# Designing a minibinder against KdsC

KdsC, the 3-deoxy-D-manno-octulosonate 8-phosphate phosphatase of Enterobacterales, helps make a sugar of lipopolysaccharide. The site addressed here combines exposed strands with a neighboring helix.

Target sequence: MQSENATLETCYGPVSSDVMTRASKIRLLICDVDGVMSDGLIYMGNSGEELKTFNVRDGYGVRCLLTSDVEVAIITGRTAKLLEDRCKTLGIRHLYQGQSDKLLAYGELLDTLSLSDDQVAYIGDDLIDWPVMAKVGLSVAVADAHPLLLTRANYVTRIAGGRGAVRELCDLILMAQNKFEDAKGQSV

Starting binder, 65 residues: ERWEFEDEDGNIVGYAYRMEHEGDDRDTYFFMPAPGSDIDRVVDVYAPELTEAQLQAIFDRYVAR

The predicted pose of the binder on its target:
Amino acid sequence: MQSENATLETCYGPVSSDVMTRASKIRLLICDVDGVMSDGLIYMGNSGEELKTFNVRDGYGVRCLLTSDVEVAIITGRTAKLLEDRCKTLGIRHLYQGQSDKLLAYGELLDTLSLSDDQVAYIGDDLIDWPVMAKVGLSVAVADAHPLLLTRANYVTRIAGGRGAVRELCDLILMAQNKFEDAKGQSV
Amino acid sequence: ERWEFEDEDGNIVGYAYRMEHEGDDRDTYFFMPAPGSDIDRVVDVYAPELTEAQLQAIFDRYVAR
């Protein structure tokens, strides 16, 4: 057994035993989209196309969680039609868009799933995420998040948003639950 | 419906798929690299029907860059 200050070596570097203990309890991962699952840039086509880039590694991690009894949800302040379709391809059944107050969506989601705060991980990049992050059992900021989140979150990913940060968290959750070697996912 | 993208040697380097929406004049296209590629970007596009030339341009600019 390790003390609260002990670390565990992972392929992402050392991770505190406190973070791993928190991750061991997680039954739901909530993701922001822009700057977390995407690179945060807005892409507009000359013919009216709306475009987002995602990371294939994140898709694999999400599917590994979903097949390992860890639910995945999205709460985002923006609205984009393509997100509904992306969620269908990933198997994400809980999508909340257009959320100026993410706490309302969070409360509804926990009621729907019959979960408590300590069973939830939230990965975010900006201050709109903090009200939920302050309540969850495992708050995670991406490497390039707002500086205040970098100091407040329980864990900061080594990888930036849109570049595999969500995959990093998925892997840590699975490792903390002794499910990493058995998880099965599919790149999307 | 699926499209394949090739490199100069004829190797498949990526795919695109279309998800159609009933009653909507726009669809979602998913662009992704081939399995085993060094590329890790996927691209989702919500747009009116795209031509093969437009599909190629999107793949070249946003996926294979």

All structures and outcomes here are model predictions, and experiments might show otherwise. Each step mutates the template, the best design so far, and only an improvement replaces it.

## The paired strand and its flanks

Problem 1. Binder D44, in strand 4, pairs backbones with target K52, packs against F54 and L82, and salt-bridges R86. Binder Q54, in the helix, grazes target S47. Say what D44E with Q54M does to the interaction.

Solution. The predicted interaction loosens, and no reliable pose emerges. The longer acid may fit poorly, though Q54M could contribute.

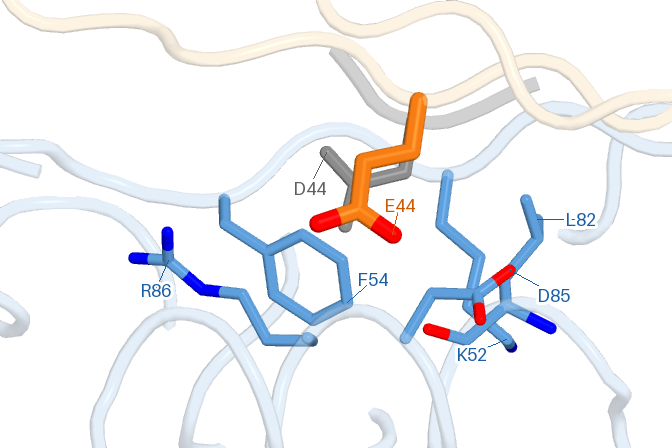
D44E near target K52, F54 and R86, with the old side chain gray, the new orange and target residues blue. These views use one predicted model apiece and draw its polar contacts as dashes; the text follows the consensus of the predictions, so the two can differ.

Problem 2. Binder F30, in strand 3, rests on target D85 and T89; the binder's helical Y62 meets target Y43 and L51. Do F30Y and Y62F hurt binding?

Solution. No, they are predicted to be essentially neutral, and the template stays. Y30 hydrogen-bonds to the target's V188 backbone and F62 keeps the same neighbors, but binder D44 loses its salt bridge, perhaps offsetting the gain.

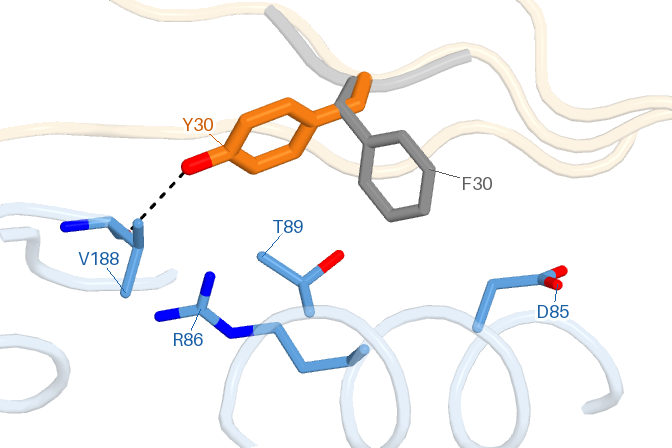
F30Y beside target D85, T89 and V188.

Problem 3. Binder V45, in strand 4, lies against target E49 and L51. Is V45Y likely to strengthen binding?

Solution. Yes, by prediction, and it enters the template. Y45 also reaches target E50, while binder M19 gains target K88. The ring probably covers more of the target strand than valine can.

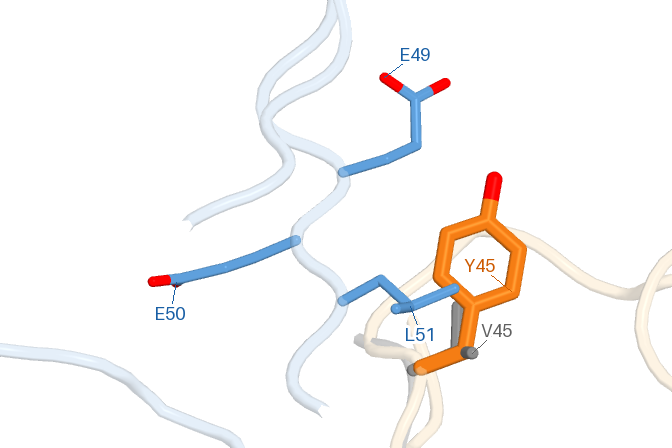
V45Y with target E49, E50 and L51.

Problem 4. Binder loop residue D40 hydrogen-bonds to target N55, pairs backbones with V56 and salt-bridges R57. Binder D44 bridges to target R86. Do D40Q and D44E improve binding?

Solution. No, modelled binding is far worse, with no dependable pose. D40Q removes a charge facing target R57, and D44E recurs in a losing pair, so both are suspects.

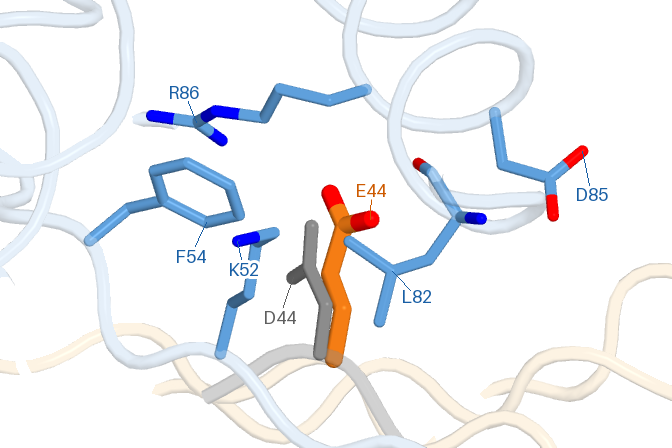
D44E among target K52, F54, L82 and R86.

## Around the target strand's beginning

Problem 5. Binder loop residue R26 hydrogen-bonds to the backbone of target S47 and G48; the binder's helical I58 brushes target L51. Are R26Y and I58S deleterious?

Solution. Yes, severely so in the prediction, which cannot place the binder reliably. Tyrosine may fail to replace arginine's hydrogen bonds, or serine may weaken the binder's core.

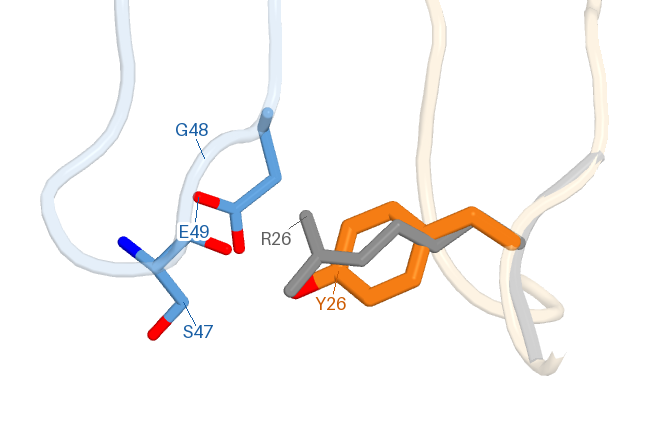
R26Y, overlaid on the template's pose, near target S47 and G48.

Problem 6. Binder V43, in strand 4, touches target L51, and binder loop residue P48 touches target E49. After V43I and P48E, how well does the design bind?

Solution. It is expected to bind much less well, and its pose is uncertain. Glutamate may repel target E49 and loosen the loop, or isoleucine may crowd L51.

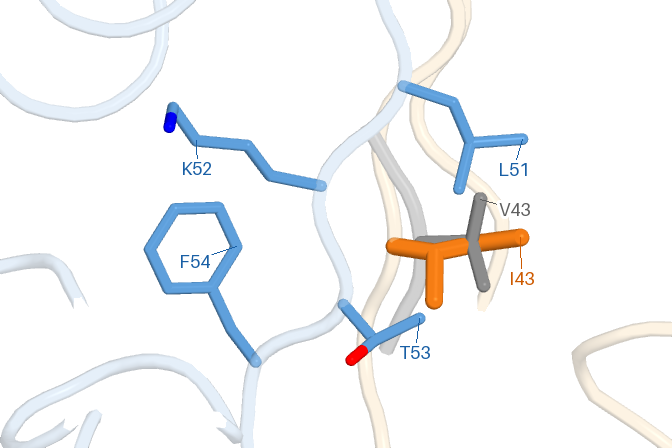
V43I, overlaid on the template's pose, along target L51 to F54.

Problem 7. Binder A47, ending strand 4, and P48 both contact target E49. Say what A47R with P48R does to the interaction.

Solution. The computed interaction loosens greatly, leaving no convincing pose. Arginines might seem to suit a nearby acid, but their bulk or the loss of proline's rigidity may outweigh that.

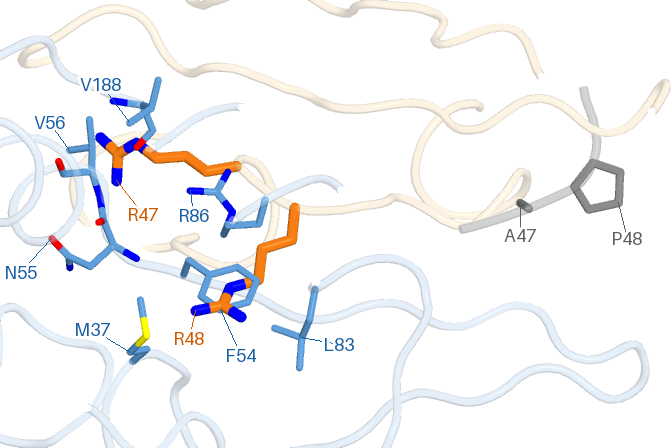
A47R and P48R, overlaid on the template's pose, with target F54, N55, V56 and R86.

## The target helix and adjoining strand

Problem 8. Binder loop residue H21 hydrogen-bonds to target D85, while binder D40 engages target N55, V56 and R57. Do H21K and D40E hurt binding?

Solution. No, predicted binding holds, and neither is kept. K21 salt-bridges D85; E40 retains the V56 pairing and R57 bridge but loses N55. Both positions seem to tolerate substitutes that keep a polar partnership.

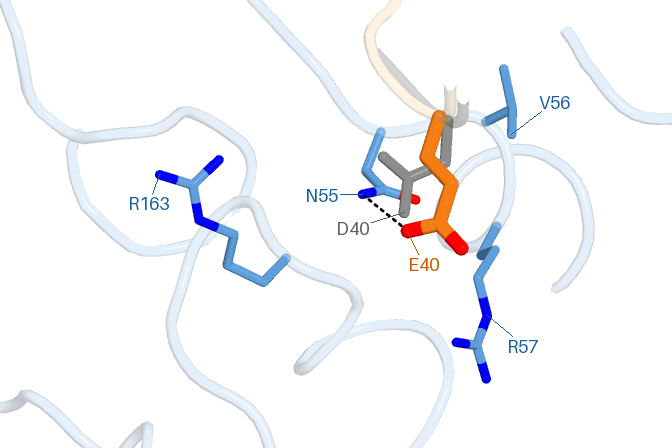
D40E beside target N55, V56 and R57.

Problem 9. Binder M19, in strand 2, leans on target D85 and K88. Binder V42, in strand 4, pairs backbones with target F54 and touches V56. Are M19H and V42L likely to strengthen binding?

Solution. Yes, predicted binding improves, and both are kept. H19 hydrogen-bonds to D85 and L42 additionally reaches target N55, although binder F30 loses target T89. Either the polar match or fuller packing could be responsible.

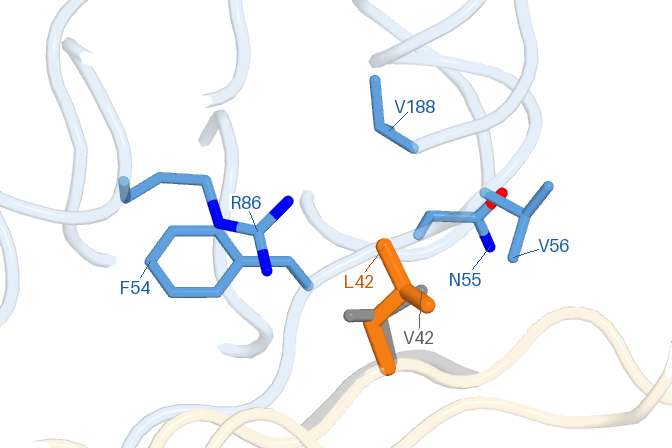
V42L with target F54, N55, V56 and R86.

Problem 10. Binder F30 touches target D85, and binder D44 holds target K52 and R86. Do F30G and D44P make the design bind better?

Solution. No, computed binding is far worse, without a trustworthy pose. Proline lacks the amide hydrogen used in strand pairing, and glycine removes the ring; either could be costly.

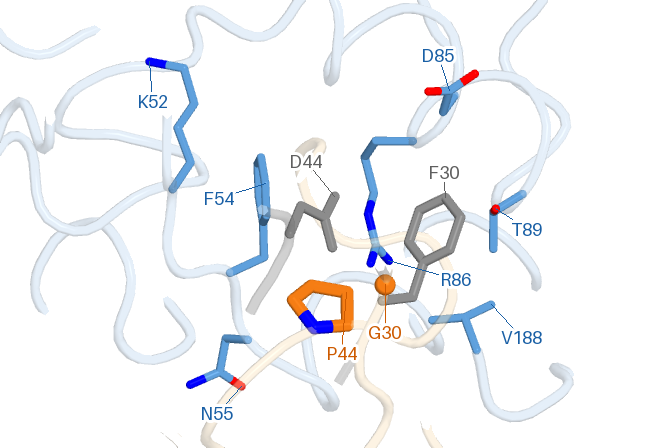
D44P and F30G, overlaid on the template's pose, near target K52, D85 and R86.

Problem 11. Binder P33, in strand 3, touches target V56. Binder Y46, in strand 4, pairs backbones with target E50 and lies against K81 and L82. Are P33K and Y46R deleterious?

Solution. Yes, the predicted loss is large and the pose unresolved. Both put positive charge at packing contacts, and arginine may repel target K81.

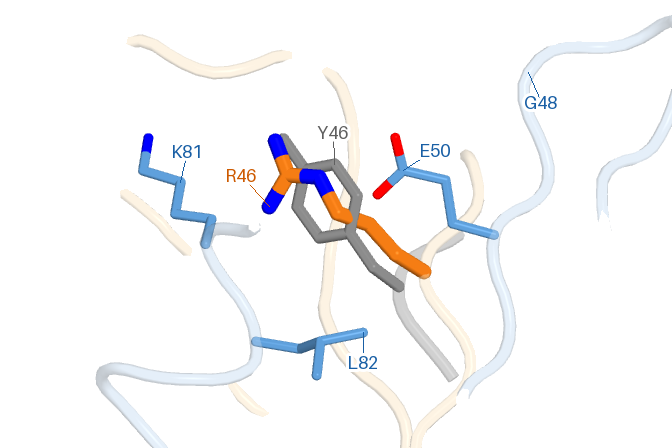
Y46R near target E50, K81 and L82.

Problem 12. Binder H21 touches target K81 and hydrogen-bonds to D85; binder R26 bonds to the target's S47 backbone. After H21S and R26A, how well does the design bind?

Solution. Far less well, by prediction, with no settled pose. The shorter side chains probably cannot reach those partners.

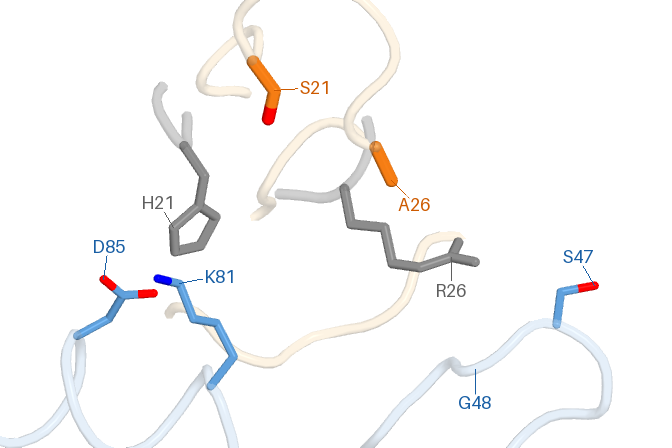
R26A and H21S, overlaid on the template's pose, with target S47, G48, K81 and D85.

Problem 13. Binder D40 engages target N55, V56 and R57, and binder A47 touches target E49. Say what D40Y with A47I does to the interaction.

Solution. The modelled interaction loosens sharply, and placement becomes unreliable. Losing the acid beside R57, or adding bulk at either end of strand 4, may explain it.

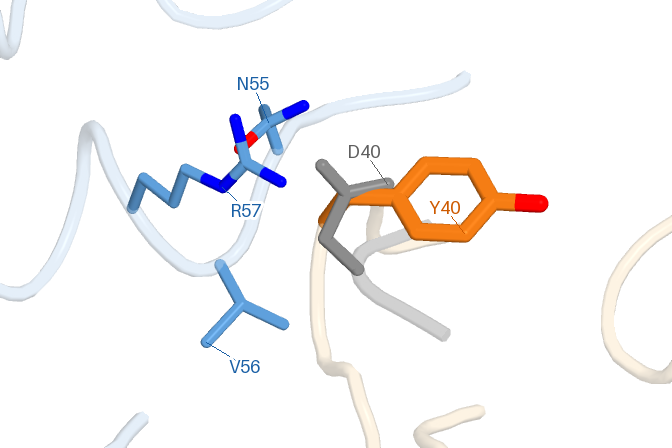
D40Y, overlaid on the template's pose, beside target N55, V56 and R57.

Problem 14. Binder L42 contacts target F54, N55 and V56; the binder's helical A57 has no lasting target contact. Do L42E and A57E hurt binding?

Solution. No, they are predicted to help, and both join the template. E42 keeps the F54 pairing and salt-bridges target R86, while E57 makes no stable contact. The bridge is a plausible cause, though it is not tested alone.

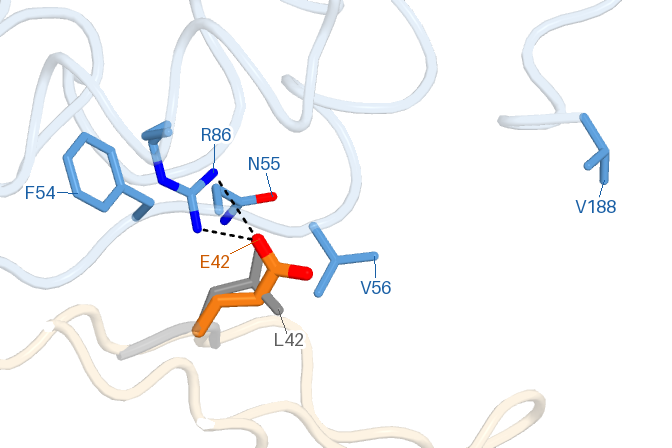
L42E with target F54, V56 and R86.

## The rim of the interface

Problem 15. The binder's loop residues G36 and E49 make no consistent target contact. Are G36N and E49A likely to strengthen binding?

Solution. No, predicted binding weakens greatly, and no pose is secure. Contacts do not explain this; the loop may need glycine's flexibility.

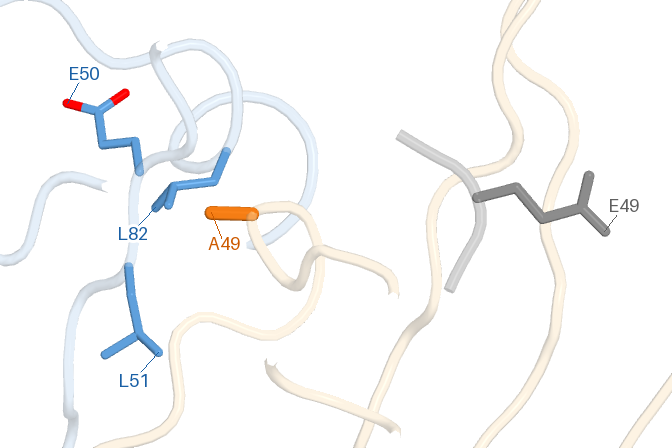
Binder E49A, overlaid on the template's pose, near target E50, L51 and L82.

Problem 16. Binder G14, in strand 2, also lacks a regular target contact. Does G14Y with binder E49A improve binding?

Solution. Yes, computed binding rises, and both are kept. Neither gains a steady contact. Elsewhere, binder R41 and Y46 gain packing against target T53 and E50, while binder T28 and D40 lose target L82 and N55. The effect may be indirect, and it casts suspicion on G36N in the previous step.

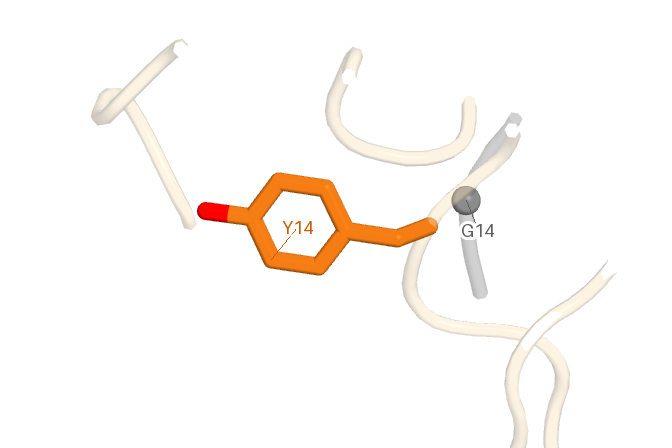
G14Y, with no target residue close enough to draw.

Problem 17. Binder E20, in strand 2, and I39, in a loop, have no persistent target contacts. Are E20P and I39S deleterious?

Solution. No, they are predicted to be advantageous and are carried forward. P20 only grazes target D85, and S39 remains uninvolved. However, binder H21 gains target K81 and E84, and binder E22 salt-bridges target K88, while binder D40 and R41 lose some packing. Proline may help position the following loop.

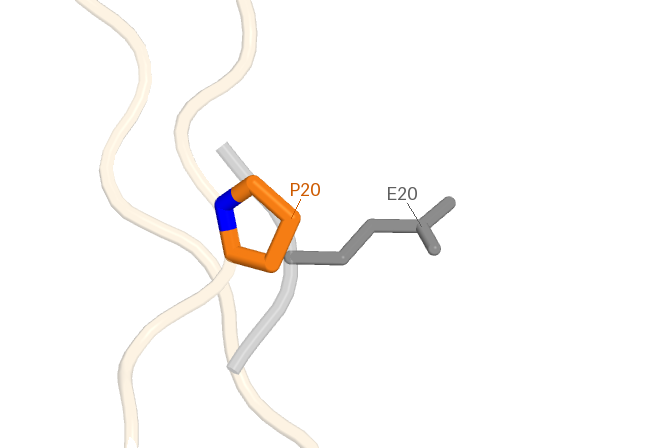
E20P, with no target residue near enough to show.

Problem 18. Binder H19 rests against target D85, and binder Y62 against target L51. After H19N and Y62L, how well does the design bind?

Solution. It is expected to bind far less well. N19 scarcely reaches D85, L62 loses L51, and binder H21, E22 and F30 lose target E84, K88 and T89, respectively. Smaller side chains may leave both flanks less supported.

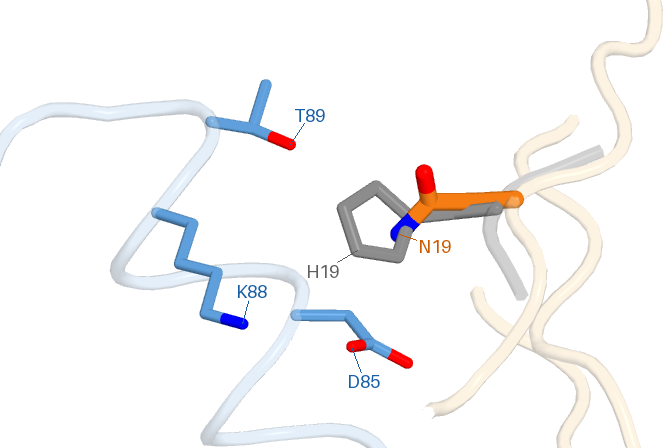
H19N near target D85, K88 and T89.

## The whole interface

The best design comes from step 17 and is predicted to bind far better than the start. It carries G14Y, M19H, E20P, I39S, V42E, V45Y, E49A and A57E.

Final sequence: ERWEFEDEDGNIVYYAYRHPHEGDDRDTYFFMPAPGSDSDREVDYYAPALTEAQLQEIFDRYVAR

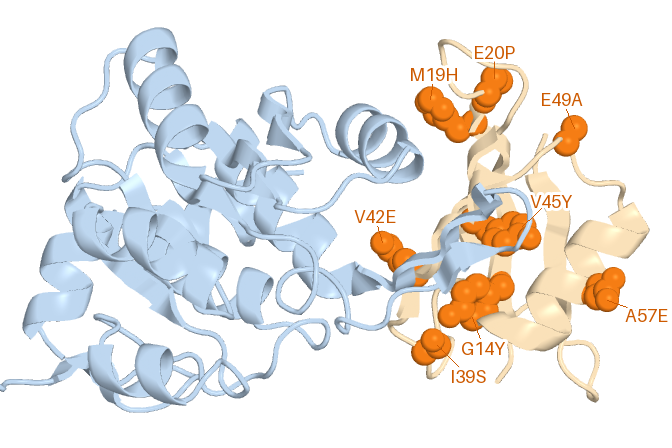
The final complex, with the target pale blue, the binder pale orange and mutated side chains as orange spheres.

The predictions favor a binder whose positions 40, 42, 44 and 46 pair backbones with target V56, F54, K52 and E50. They favor acids at binder 40, 42 and 44, facing target R57 and R86, with aspartate apparently preferred at 44. Tyrosine suits binder 45, over target E49 and L51, and binder 46, against target K81 and L82.

On the flanks, they favor histidine at binder 19 and a hydrogen-bond donor at 21 around target D85, binder R26 reaching the target backbone, and aromatic rings at binder 30 and 62. They disfavor proline in the paired strand, bulky replacements at binder 47 and 48, shortened contact side chains, and loss of binder G36 or the charge at 40. Each of these warnings rests on paired mutations, so the individual blame remains an inference.